Client: The target is a thiolase family protein from Pseudomonadota: LAPRKSADLAKPPVRISGFSGREAYRNSSIENFHIDFWHDQVSASGDEAFAMAGVEPADVDALMCYDNFSPTVLFSLEGLGFCPRGEGGRFVEGGALKLGGRLPTNTDGGHLSNSYMQGWALNVEAVRQLRGECGDRQVEDCEVVTYVQATPCTRTIVYTRA

The starting binder is: SFDFIYHLSEEQLEKLAEGIQKVMALMAESDEDDPEDREKVRKAIEELLESVGSPELSKAVKEMMEERGLSPEMVVFFLMLILLANQ

Consultant: All structures and binding outcomes here are computed predictions, not laboratory measurements.

Client: What happens with binder substitutions methionine 74 to leucine, phenylalanine 77 to glycine and leucine 81 to isoleucine, all in helix 5?

Consultant: The predicted loss is large, and no reliable pose emerges. Met74 lay against the target's Phe19 and Arg155, while Phe77 and Leu81 shared its Trp120, Asn123 and Ile157. Glycine removes a ring and tends to destabilize helices, but the three effects cannot be separated.

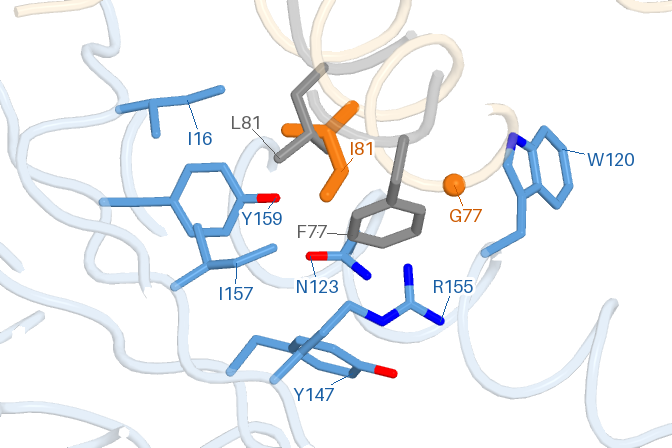
Leucine 81 to isoleucine and phenylalanine 77 to glycine near target Trp120 and Ile157, with old side chains gray, new ones orange and target residues blue. These views use one predicted model apiece and draw its polar contacts as dashes; only those that persist from model to model count as bonds in the text.

Client: And phenylalanine 2 to lysine, leucine 84 to isoleucine and glutamine 87 to histidine?

Consultant: The modelled interaction gets much weaker, with no dependable placement. Phe2 covered the target's Ile16, Phe19 and Met52, a greasy patch probably unsuited to lysine's charge. Leu84 touched target Trp120, Val124 and Val127, and both it and Gln87 hydrogen-bonded through their backbones to target Arg131.

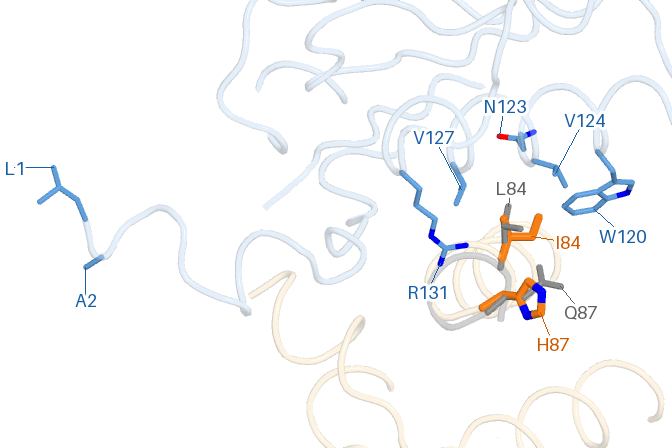
Leucine 84 to isoleucine and glutamine 87 to histidine near target Val127 and Arg131.

Client: What about arginine 38 to isoleucine, serine 71 to asparagine, phenylalanine 77 to tyrosine and leucine 83 to isoleucine?

Consultant: This design is predicted to bind worse. Tyr77 hydrogen-bonds to the target's Asn123 and Gln118 backbone but leaves Trp120, and binder Leu84 loses its bond to Arg131. The other positions keep much the same contacts, so the new polar bonds may not repay the lost packing.

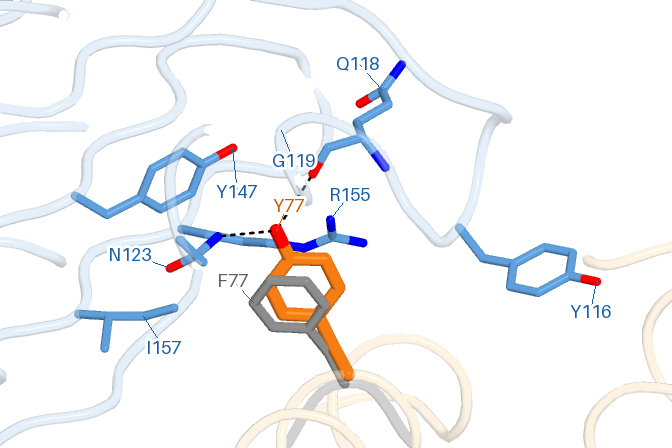
Phenylalanine 77 to tyrosine near target Gln118 and Asn123.

Client: Phenylalanine 2 to asparagine, leucine 70 to tyrosine, phenylalanine 77 to isoleucine and leucine 84 to methionine?

Consultant: The predicted effect is strongly negative, leaving no trustworthy pose. All were hydrophobic contacts, including loop residue Leu70 on the target's Phe19 and Gly21. Altering them together may remove too much support.

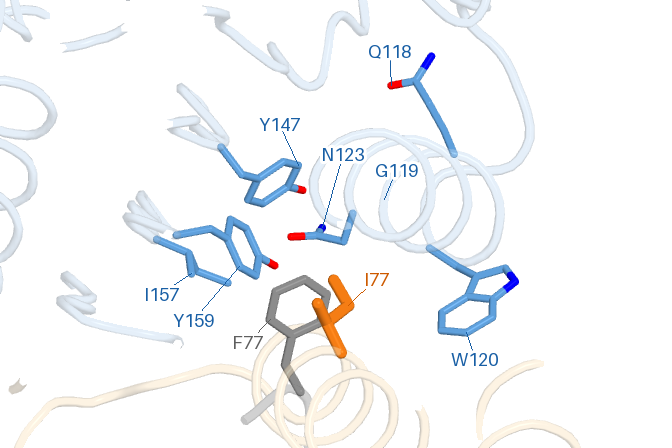
Phenylalanine 77 to isoleucine near target Trp120 and Ile157.

Client: How about phenylalanine 2 to leucine, leucine 13 to tyrosine, glutamate 73 to serine and glutamine 87 to aspartate?

Consultant: It is predicted to bind far more weakly. Leu2 only grazes the target's Ile16, Tyr13 leaves target Pro3, and both Asp87 and Leu84 lack the earlier backbone bonds to target Arg131. Ser73 gains a hydrogen bond to target Glu23, but both ends of the binder seem to loosen.

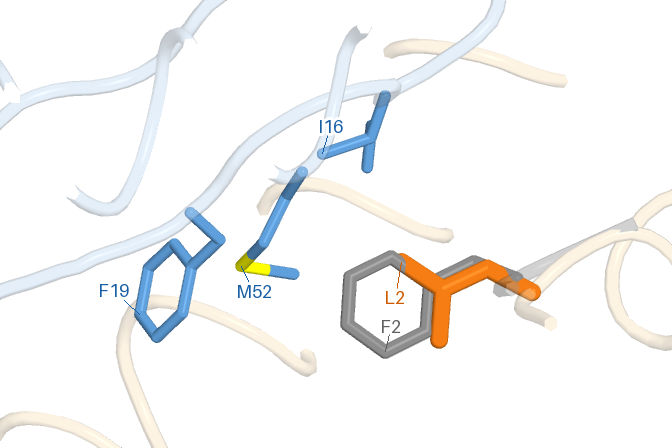
Phenylalanine 2 to leucine near target Ile16, Phe19 and Met52.

Client: Leucine 81 to phenylalanine alone?

Consultant: That brings a large predicted loss. The ring leaves leucine's site by the target's Phe19, Trp120 and Asn123 for Val14, Arg15, Val127 and Tyr159. The binder shifts and loses contacts in its first helix, suggesting that the ring is too bulky here.

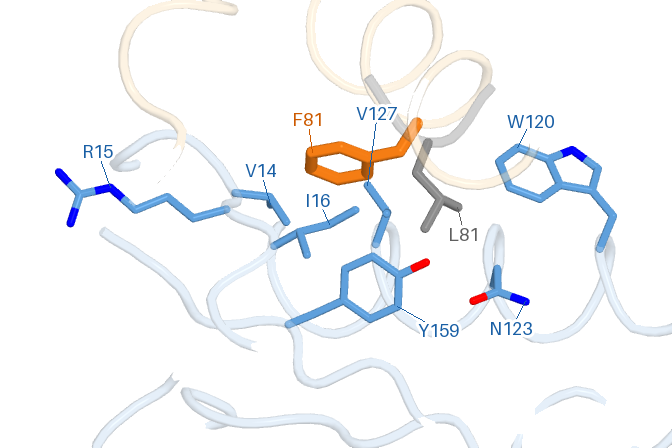
Leucine 81 to phenylalanine near target Val14, Trp120 and Tyr159.

Client: Glutamine 87 to lysine, at the binder's tail?

Consultant: Predicted binding is essentially unchanged, so glutamine stays. Either residue bonds to the target's Arg131 through its backbone, which probably explains the tolerance.

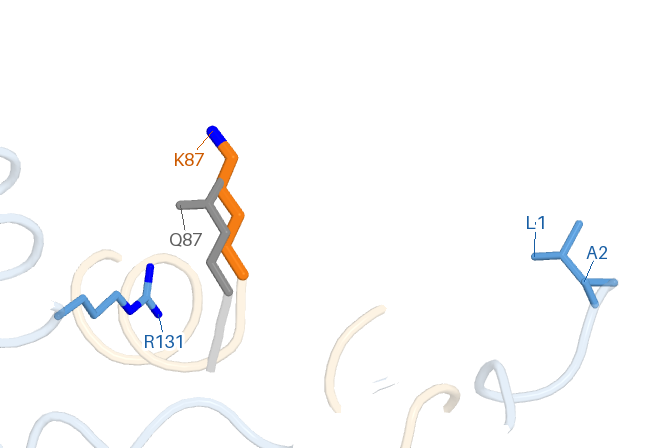
Glutamine 87 to lysine near target Arg131.

Client: Phenylalanine 2 to leucine, methionine 74 to tyrosine and leucine 83 to methionine?

Consultant: The modelled interaction gets weaker. Tyr74 adds a hydrogen bond to the target's Gly21 backbone, but Met83 leaves target Leu1. Binder Leu2, Arg68 and Leu70 all lose their hold on target Phe19, which may outweigh that bond.

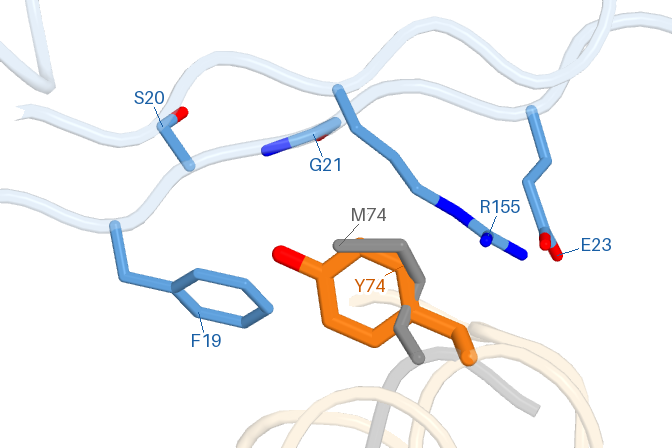
Methionine 74 to tyrosine near target Phe19, Gly21 and Arg155.

Client: Phenylalanine 2 to tyrosine?

Consultant: The predicted effect is positive, making this the best design so far. Tyr2 keeps the target's Ile16 and Met52, though not Phe19, and binder Ser71 now rests against target Glu23. An aromatic ring with a polar tip may suit this site, but the contacts do not clearly explain the gain.

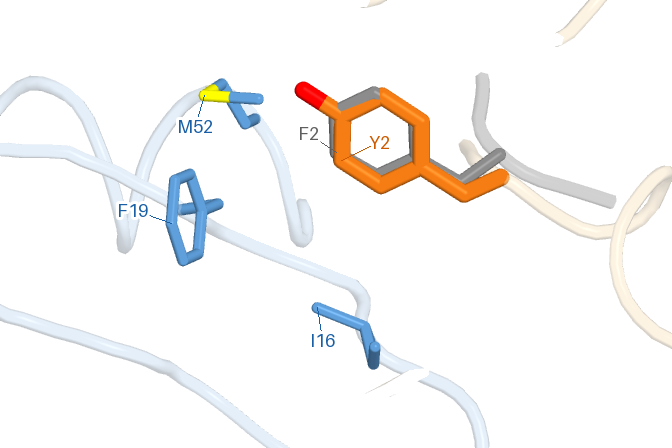
Phenylalanine 2 to tyrosine near target Ile16 and Met52.

Client: With Tyr2 kept, what about tyrosine 6 to aspartate, methionine 74 to aspartate, phenylalanine 78 to leucine and alanine 85 to valine?

Consultant: This is predicted to bind more tightly, and all four carry forward. Asp74 turns packing against the target's Arg155 into a salt bridge. Val85 adds hydrophobic contact with target Val14, Ile16 and Val127, while Leu78 keeps Ile16 and Phe19. Asp6 gives up tyrosine's contacts with target Pro13 and Val14, but binder Tyr2 and Asp3 gain bonds to the Ile16 backbone. No substitution can be credited alone.

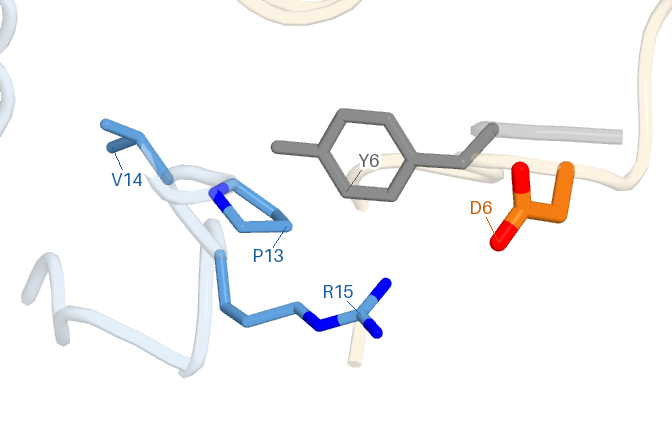
Tyrosine 6 to aspartate near target Pro13, Val14 and Arg15.

Client: Glutamate 73 to serine, in helix 5?

Consultant: The predicted effect is neutral, and glutamate remains. Both side chains merely brush the target's Arg155, so this position seems peripheral.

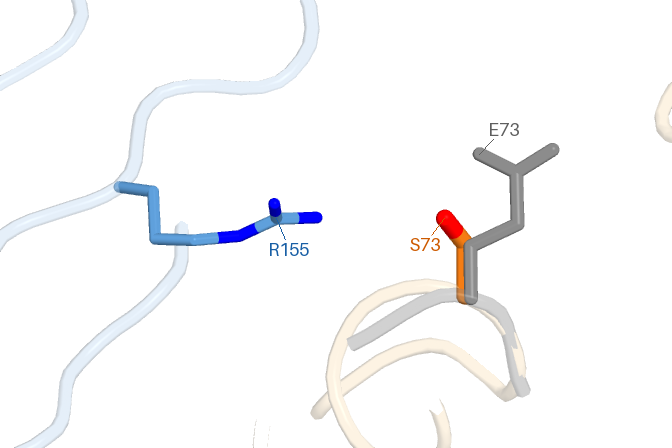
Glutamate 73 to serine near target Arg155.

Client: Phenylalanine 77 to threonine?

Consultant: The modelled interaction gets far weaker. The ring reached the target's Met117, Trp120, Asn123, Arg155 and Ile157, whereas threonine reaches only Phe19 and Arg155. Binder Asp3 and Arg68 also lose bonds to the target backbone. With these neighbours, the smaller residue apparently leaves the site poorly filled.

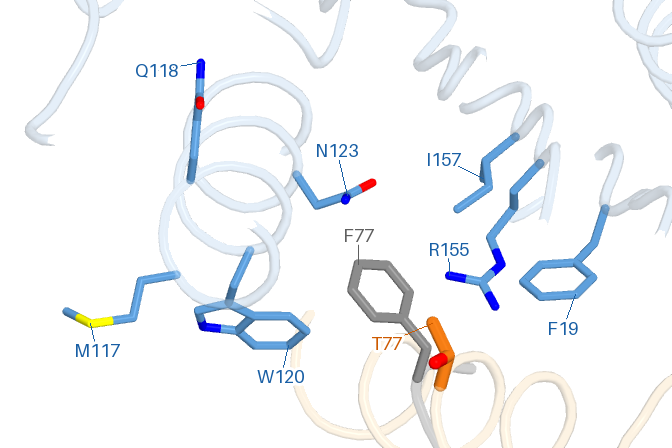
Phenylalanine 77 to threonine near target Phe19, Trp120 and Arg155.

Client: Arginine 68 to glutamine, in helix 4?

Consultant: It is predicted to bind much worse. Arginine formed a salt bridge with the target's Glu48, bonded to the Phe19 backbone and lay against Met52. Glutamine manages just a hydrogen bond to Glu48, and the binder shifts. Both reach and positive charge probably matter.

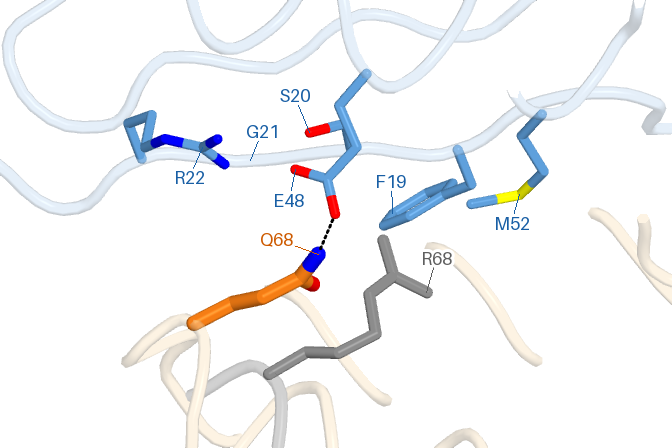
Arginine 68 to glutamine near target Phe19, Glu48 and Met52.

Client: Aspartate 3 to methionine, in helix 1?

Consultant: A large predicted loss follows. Aspartate paired with the target's Arg15 and hydrogen-bonded to the Ile16 backbone. Methionine simply leans on Ile16, and binder Tyr2 loses hold of that residue. Polar contacts seem to secure this end against the target's strand.

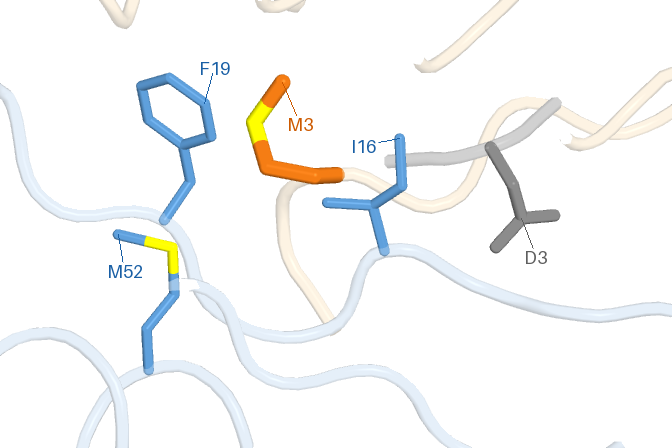
Aspartate 3 to methionine near target Ile16, Phe19 and Met52, with the old binder laid onto the new pose.

Client: Serine 1 to tryptophan, isoleucine 5 to serine, leucine 78 to valine and leucine 81 to tyrosine?

Consultant: The predicted effect is heavily negative, with no convincing pose. Ser1 made only glancing contact, Ile5 touched the target's Pro13 and Arg15, and Leu78 its Ile16 and Phe19. Tyr81 may crowd the site by target Trp120, as phenylalanine seemed to, though that is not isolated here.

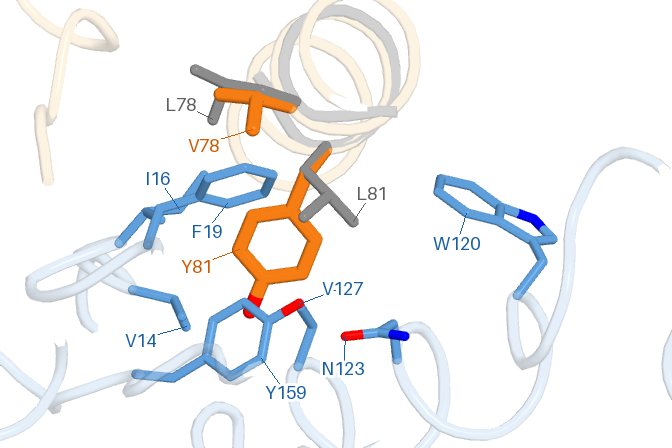
Leucine 81 to tyrosine and leucine 78 to valine near target Ile16, Phe19 and Trp120, with the variant laid onto the earlier design's pose.

Client: Phenylalanine 77 to threonine, leucine 78 to phenylalanine and leucine 81 to alanine?

Consultant: This is predicted to bind better and becomes the best design so far. Thr77 again trades the ring's broad contacts for the target's Phe19 and Arg155. Phe78 covers Ile16 and Phe19 as leucine did, and Ala81 touches Ile16 instead of Phe19, Trp120 and Asn123. Binder Ser1, Ile5 and Met64 gain contacts, though Tyr2 and Asp3 lose their bonds to the Ile16 backbone. Since Thr77 alone was unfavorable, the neighbouring changes probably let the helix settle differently.

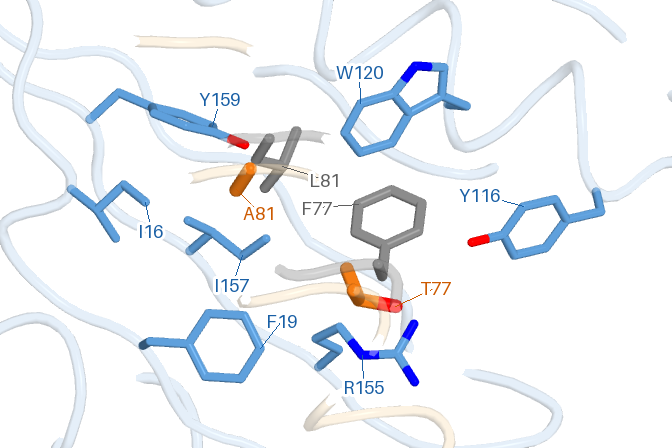
Phenylalanine 77 to threonine and leucine 81 to alanine near target Ile16, Phe19 and Arg155.

Client: From there, glutamate 10 to leucine, methionine 80 to leucine and alanine 81 to leucine?

Consultant: The modelled interaction weakens. Leu10 newly touches the target's Pro3 and Arg4, Leu80 keeps Trp120, and Leu81 regains Phe19, Trp120, Asn123 and Ile157. Yet binder Ser1 and Ile5 leave target Ser17 and Ile16. Added bulk may disturb the fit, though no single cause is clear.

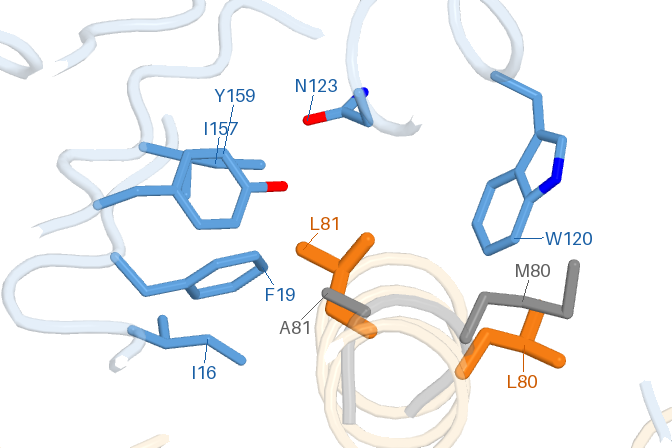
Alanine 81 to leucine and methionine 80 to leucine near target Phe19 and Trp120.

Client: Which design is best overall?

Consultant: The one with Tyr2, Asp6, Asp74, Thr77, Ala81 and Val85, and the original Phe78 restored. It has a confidently modelled interface and is predicted to bind far better than the start: SYDFIDHLSEEQLEKLAEGIQKVMALMAESDEDDPEDREKVRKAIEELLESVGSPELSKAVKEMMEERGLSPEDVVTFLMAILLVNQ

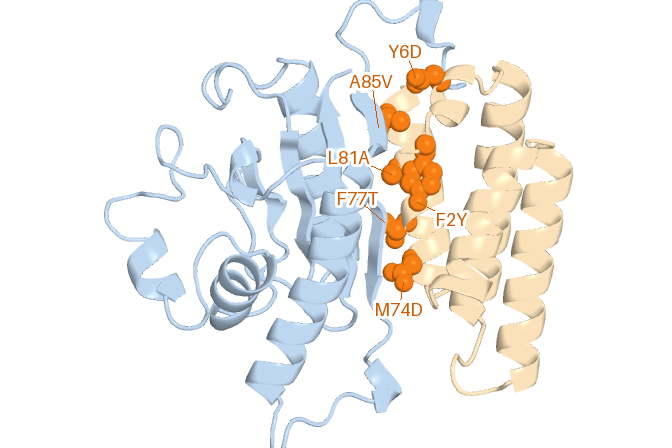
The whole final complex, with the target pale blue, the binder pale orange and side chains that differ from the start as orange spheres.

Client: What does this target want from a binder?

Consultant: The predictions favor hydrophobic cover for the target's strand residues Ile16 and Phe19, supplied by binder Tyr2, Ile5, Met64, Leu70 and Phe78. Binder Met80 and Leu84 meet the target helix carrying Trp120, while Val85 packs against target Val14, Ile16 and Tyr159.

Around that core, they favor complementary charges: binder Arg68 for target Glu48, Asp74 for Arg155, and an acid for Arg15. Asp3 fills that role in earlier designs, and Asp6 in the final one. The binder's tail holds target Arg131 through its backbone, so position 87 accepts lysine as well as glutamine.

The predictions disfavor an aromatic ring at 81, glutamine at 68 and methionine at 3. Every design without a ring at 2 also fares worse, though always alongside other changes. Positions 77, 78 and 81 are best chosen together: threonine at 77 is disfavored beside two leucines, but favored with Phe78 and a small Ala81.